# Designing a minibinder for a Tateyamaria META domain-containing protein

Target sequence, possibly one domain of the protein: MIRQCILAAAIVAAAACKSTAAGSGYGGPDTVWRLTTIDGAPAQAKTTLTFPNPGRIAGRAPCNSYFGPLNGTFPRFDAPAIASTRRACPDRSLESRYFAALRAAKSATRNGDTLILSDGSGRQRAVFKRAE

Starting binder sequence: GLEELAEEFRRQFREVLADEPPEDIPEVEVRENPDGSLTATIVARFSTFSFAGAPPGETTVYELTAPTVEKLRRVVRLFLEEIEEAKRERRRRQ

The site on this META domain-containing protein centred on two target strands, Ser65 to Pro69 and Ile82 to Thr85, flanked by Arg56 and nearby loops. The binder's third strand paired with the target's backbone, while its second helix lay across the adjoining surface.

All structures were computed, and each reported effect rests on a prediction of the interface rather than a measurement. Mutations were made in the binder, and each variant was compared with the working design, the best up to that point.

## The paired strand and a neighbouring loop

The first variant changed leucine 64 to lysine, at a strand position that rested against the target's Ala83. With this mutation, affinity was predicted to fall sharply. No bound arrangement could be modelled with confidence, plausibly because a charged group was ill suited to this nonpolar contact. Leu64 stayed.

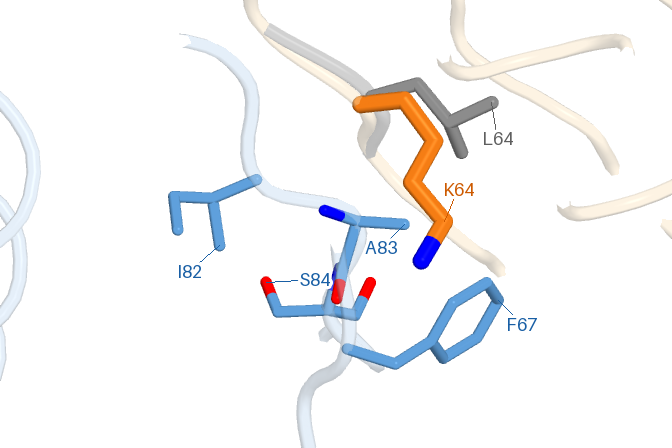
Leucine 64 to lysine, laid onto the earlier design's pose near target Phe67, Ile82, Ala83 and Ser84, with the old side chain gray, the new one orange and target residues blue. Throughout, dashed lines are the polar contacts of just the one model drawn; a bond that most other predictions lack is treated as absent in the text.

Next came glutamate 63 to methionine. The glutamate shared a backbone hydrogen bond with the target's Ser84 and formed a salt bridge with its Arg86. Much predicted affinity was lost, and the variant was discarded. Methionine kept the backbone bond and still lay against Arg86. The salt bridge was gone, although that alone did not establish the cause of so large a drop.

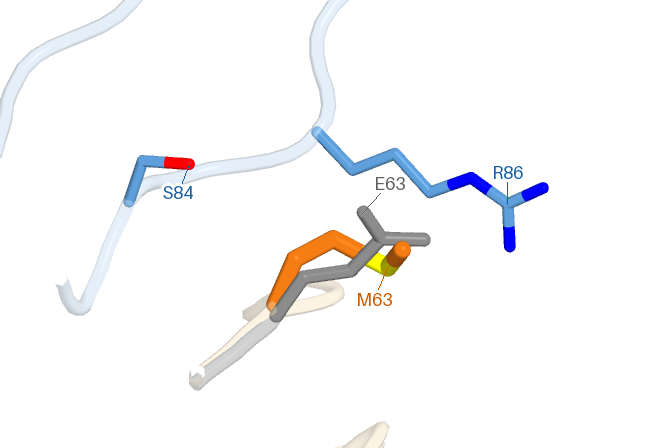
Glutamate 63 to methionine, beside target Ser84 and Arg86.

Alanine 52 to methionine altered a loop residue that only grazed the target's Ser65. The modelled interaction gained strength, and this variant became the working design. Methionine reached the target's Ser65, Tyr66, Phe67, Ser84 and Thr85, although the binder's Arg74 lost a hydrogen bond to the target's Asn71. A larger nonpolar side chain probably helped by covering surface that alanine had left open.

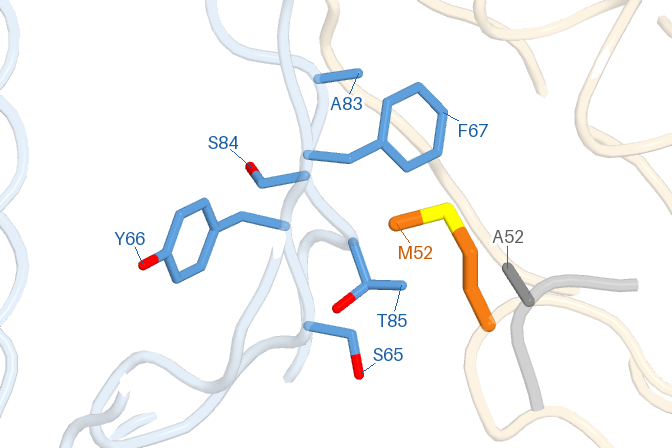
Alanine 52 to methionine, with target Ser65, Tyr66, Phe67, Ala83, Ser84 and Thr85.

Glutamate 63 to tryptophan returned to the salt bridge partner of the target's Arg86. Predicted affinity turned out essentially unchanged, so Glu63 remained. Tryptophan preserved the backbone bond and lay against Arg86, and the binder's Arg74 regained its hydrogen bond. The salt bridge was thus dispensable in this background. An aromatic ring against arginine may have compensated where methionine could not.

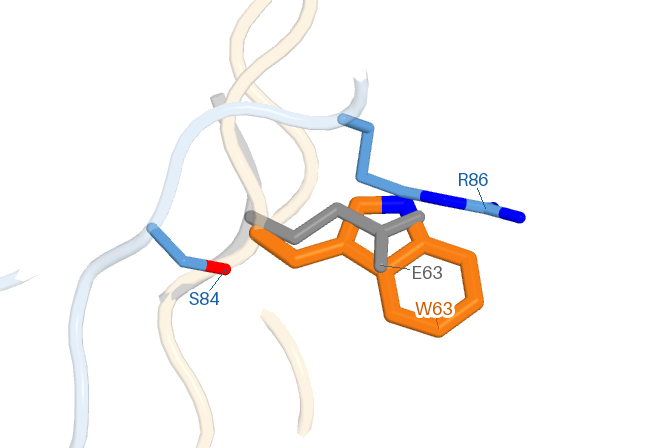
Glutamate 63 to tryptophan, beside target Ser84 and Arg86.

## The helix and the surface around it

Phenylalanine 79 to valine shortened a helix side chain that met the target's Phe67. Put simply, the binder was expected to hold less tightly, and the mutation was dropped. Valine still touched Phe67, but a small branched group presumably covered the ring less well than another aromatic ring did.

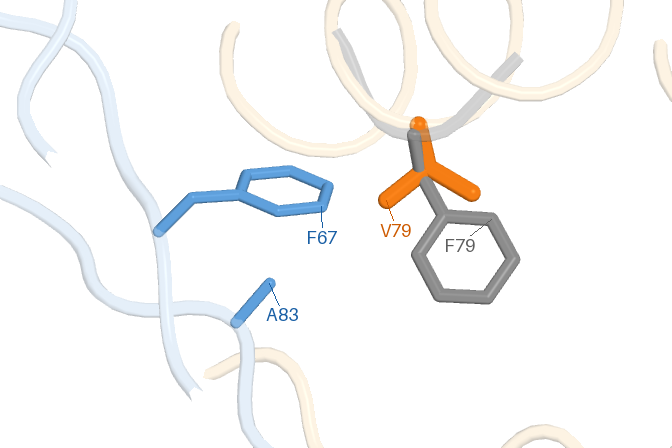
Phenylalanine 79 to valine, near target Phe67 and Ala83.

Proline 67 to alanine changed the loop just after the strand, where proline leaned on the target's Pro80. The mutation left predicted binding about as it was and was not adopted. Alanine scarcely reached Pro80, which suggested that this contact contributed little.

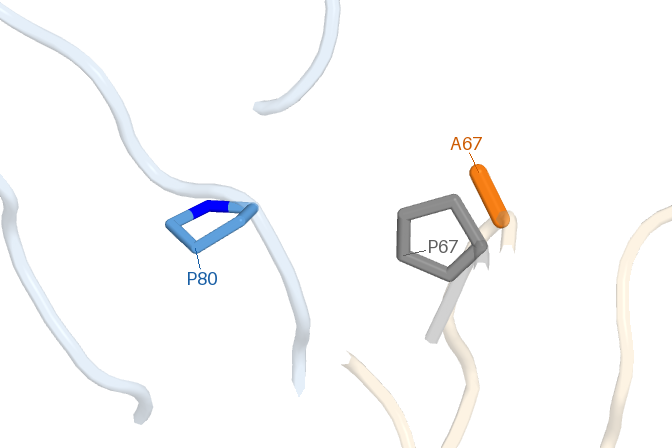
Proline 67 to alanine, beside target Pro80.

Leucine 64 to isoleucine rearranged the side chain facing the target's Ala83 without changing its size. Affinity was predicted to fall, so leucine was retained. Isoleucine still met Ala83, but the binder's Val75 lost contact with that residue, and its Leu78 with the target's Gly68. Branching nearer the backbone may have disturbed the seating of the helix. Position 64 appeared to need leucine's shape as well as its nonpolar character.

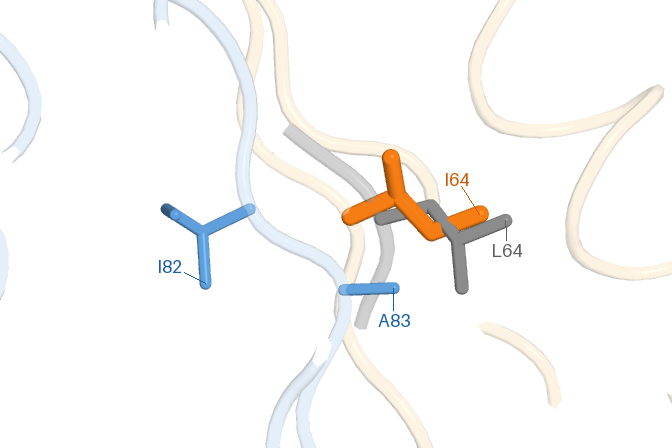
Leucine 64 to isoleucine, near target Ile82 and Ala83.

Valine 75 to methionine lengthened a helix residue nestled among the target's Pro69, Ala81 and Ala83. The result was a large loss of computed affinity, and Val75 stayed. Methionine added contacts with the target's Gly68 and Ile82, while the binder's Arg74 came away from Pro69. The longer chain probably crowded a space suited to valine, so touching more residues brought no benefit.

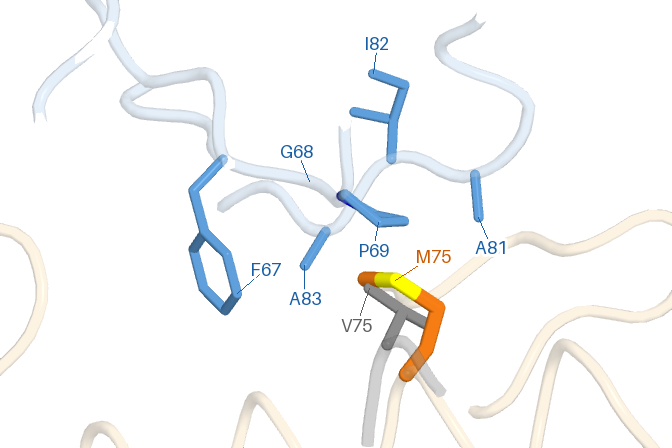
Valine 75 to methionine, with target Phe67, Gly68, Pro69, Ala81, Ile82 and Ala83.

Arginine 74 to proline replaced a helix residue that then lay against the target's Pro69. The modelled interaction kept roughly the strength of the working design, which was left unaltered. Proline hardly touched Pro69. The binder's Met52 also lost the target's Tyr66, and its Glu58 lost a salt bridge to the target's Arg87. Since proline usually strains a helix, this tolerance was surprising, and the contacts did not explain it.

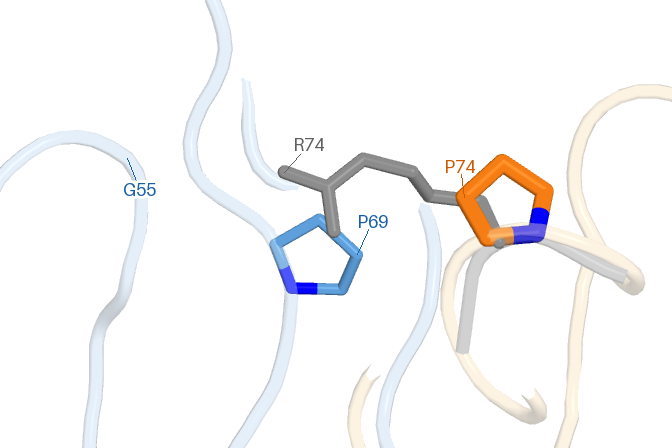
Arginine 74 to proline, near target Gly55 and Pro69.

One variant combined methionine 52 to proline with proline 67 to alanine. The methionine had spanned both target strands, and the proline had touched the target's Pro80. Predicted affinity turned out about the same, and neither mutation was kept. The binder's Pro52 contacted only the target's Phe67, and its Ala67 barely reached Pro80. Methionine's full reach therefore seemed unnecessary. Nonpolar contact with Phe67, or a stiffer loop, may have sufficed.

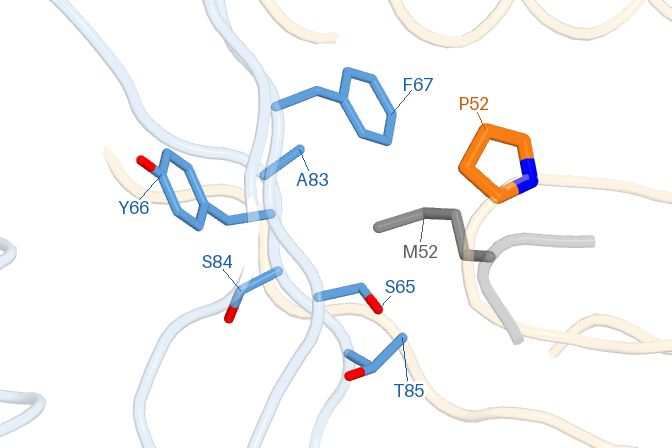
Methionine 52 to proline, with target Ser65, Tyr66, Phe67, Ala83, Ser84 and Thr85.

Lysine 71 to histidine was paired with arginine 77 to glutamate, both in the helix. The lysine rested on the target's Pro80, whereas the arginine had no stable target contact. Together they were predicted to make the binder hold more tightly, and both entered the working design. Histidine still met Pro80, and glutamate made no lasting contact. Less positive charge may have suited an arginine-bearing site, but neither mutation could be credited individually.

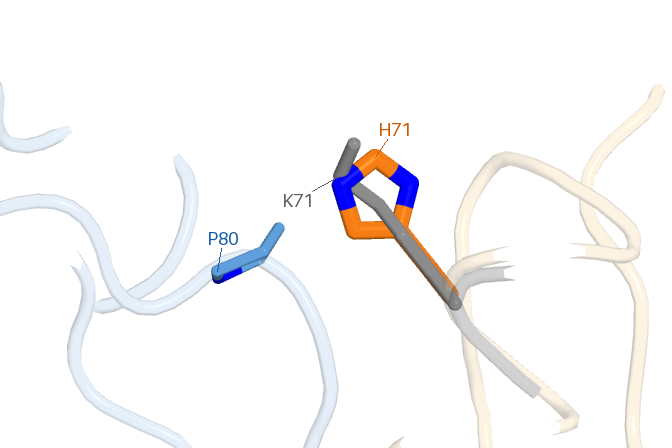
Lysine 71 to histidine, beside target Pro80.

Glutamate 82 to valine changed a helix residue that touched the target's Phe67 and formed a salt bridge with its Arg56. The mutation boosted predicted binding and was carried forward. Valine kept the Phe67 contact, while the binder's Glu85 took up a salt bridge with Arg56. The likely advantage was a nonpolar neighbour for the ring, obtained without giving up charge pairing.

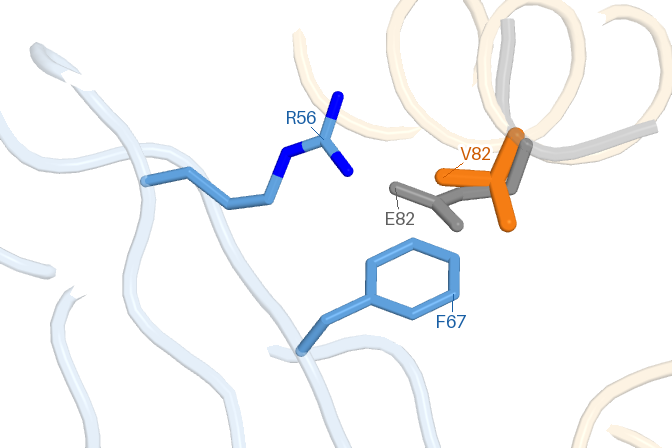
Glutamate 82 to valine, with target Arg56 and Phe67.

## The rim of the interface

Valine 61 to tyrosine and threonine 65 to tyrosine were made together in the strand. Valine lay against the target's Arg86 and bonded to its backbone, while threonine bonded to the backbone of the target's Ile82. Affinity was predicted to hold about steady, and the pair was set aside. Both bonds survived, as might be expected of interactions that use no side chain. The binder's Tyr65 reached the target's Arg103, but its Ala66 lost the target's Ala81.

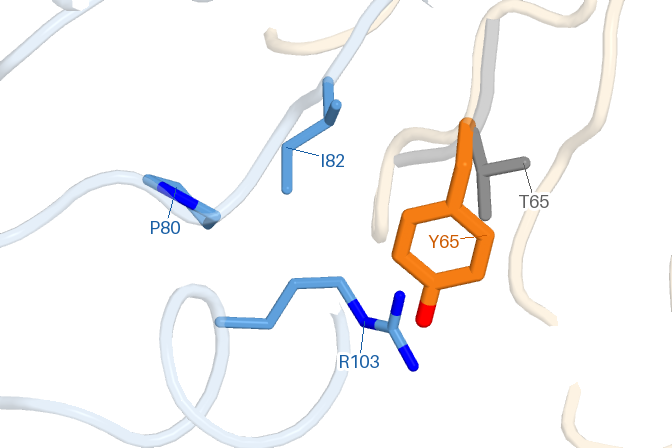
Threonine 65 to tyrosine, with target Pro80, Ile82 and Arg103.

Glutamate 58 to glycine removed the loop side chain that paired with the target's Arg87. Computed affinity was neither appreciably gained nor lost, so Glu58 remained. Glycine made no persistent contact. The salt bridge was probably worth little, as is common where water competes for both charges.

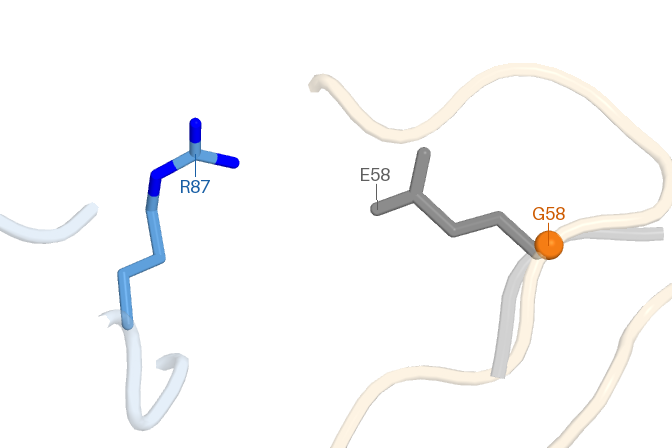
Glutamate 58 to glycine, beside target Arg87.

Histidine 71 to serine shrank the helix residue resting on the target's Pro80. The predicted interaction kept about the same strength, and histidine was retained. Serine only brushed the target's Ala81, which suggested that the earlier paired improvement had not depended on a histidine ring against Pro80.

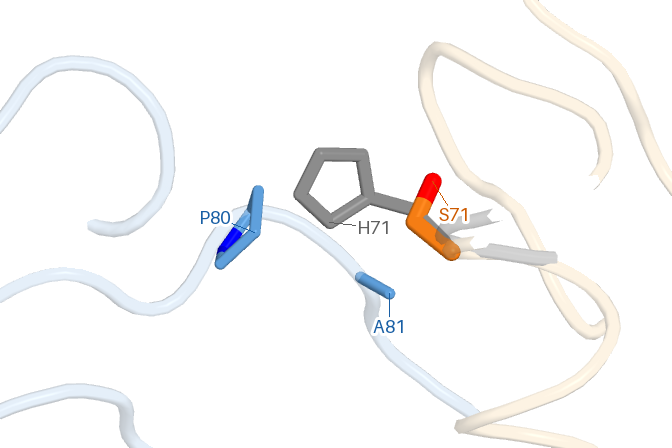
Histidine 71 to serine, near target Pro80 and Ala81.

## The end of the strand

Alanine 66 to phenylalanine was combined with arginine 74 to leucine. The alanine sat against the target's Ala81, and the arginine by then hydrogen-bonded to the target's Asn71. Predicted affinity turned out far lower, and both mutations were rejected. The variant yielded no reliable model of the complex. Because position 74 had tolerated proline, crowding at 66 was the likelier cause, although this variant could not separate the two.

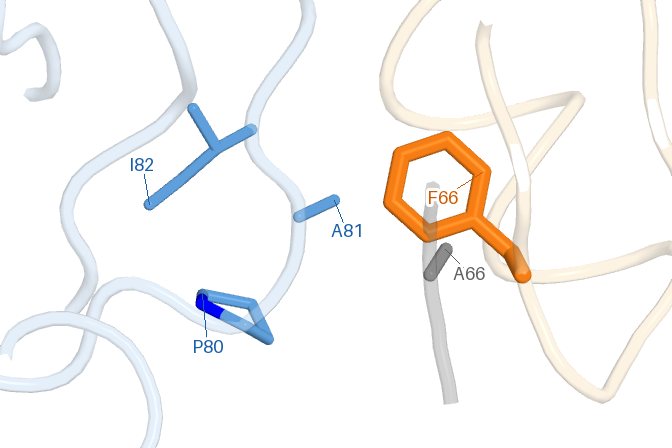
Alanine 66 to phenylalanine, near target Pro80, Ala81 and Ile82.

Alanine 66 to aspartate altered the same contact with the target's Ala81, this time alone. In short, the binder was expected to hold much less tightly, so alanine stayed. Aspartate found no stable partner. The binder's Met52 lost the target's Ser65, Tyr66 and Ser84, while its Tyr62 gained the target's Phe67. A larger, charged group in a close nonpolar contact had probably shifted the binder.

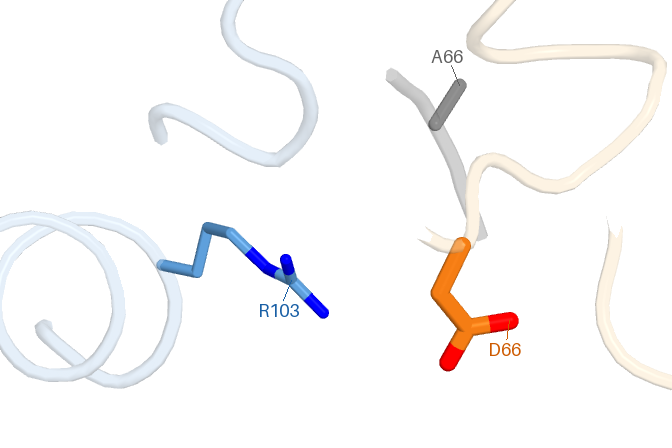
Alanine 66 to aspartate, with the old binder laid onto the new pose and target Arg103 shown.

Methionine 52 to glutamine was paired with alanine 66 to tyrosine, changing the residues that spanned the target's strands and touched its Ala81, respectively. The pair greatly reduced predicted binding and was not kept. Glutamine touched only the target's Phe67. Tyrosine met the target's Pro80, Ala81 and Ile82 and hydrogen-bonded to the Ile82 backbone, but the binder's Thr65 lost its own backbone bond there. Bulk at 66 may have pried the strands apart, though a cost from glutamine could not be excluded.

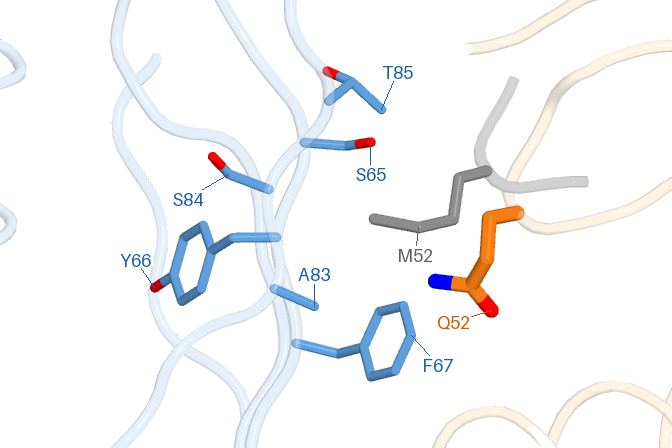
Methionine 52 to glutamine, with target Ser65, Tyr66, Phe67, Ala83, Ser84 and Thr85.

## What the target asked of a binder

The best design carried alanine 52 to methionine, lysine 71 to histidine, arginine 77 to glutamate and glutamate 82 to valine. Its interface was modelled with confidence, and it was predicted to bind far better than the starting design.

Final binder sequence: GLEELAEEFRRQFREVLADEPPEDIPEVEVRENPDGSLTATIVARFSTFSFMGAPPGETTVYELTAPTVEHLRRVVELFLEVIEEAKRERRRRQ

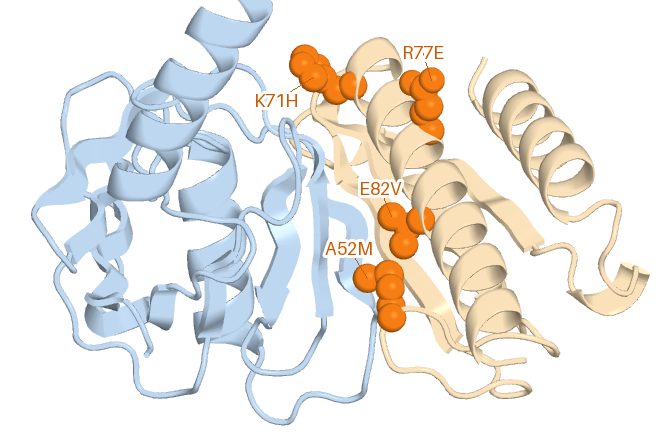
The whole final complex, with the target pale blue, the binder pale orange and the side chains that differ from the start as orange spheres.

The predictions favored a binder strand whose positions 61, 63 and 65 bonded to the backbone of the target's Arg86, Ser84 and Ile82. Beside it, they favored a close nonpolar fit, with the binder's Leu64, Ala66 and Val75 against the target's Ala81 and Ala83. Around the target's Phe67, they favored nonpolar cover from the binder's Met52, Phe79 and Val82, alongside the untested Leu78.

Glutamates at binder positions 81 and 85 paired with the target's Arg56 in the model, and glutamate or tryptophan at 63 suited its Arg86. Positions 58, 61, 65, 67, 71 and 74 each tolerated a substitution. The changes the predictions disfavored were charge at 64 or 66, a different branching at 64, methionine at 63, a small side chain at 79, and added bulk at 75 and probably 66.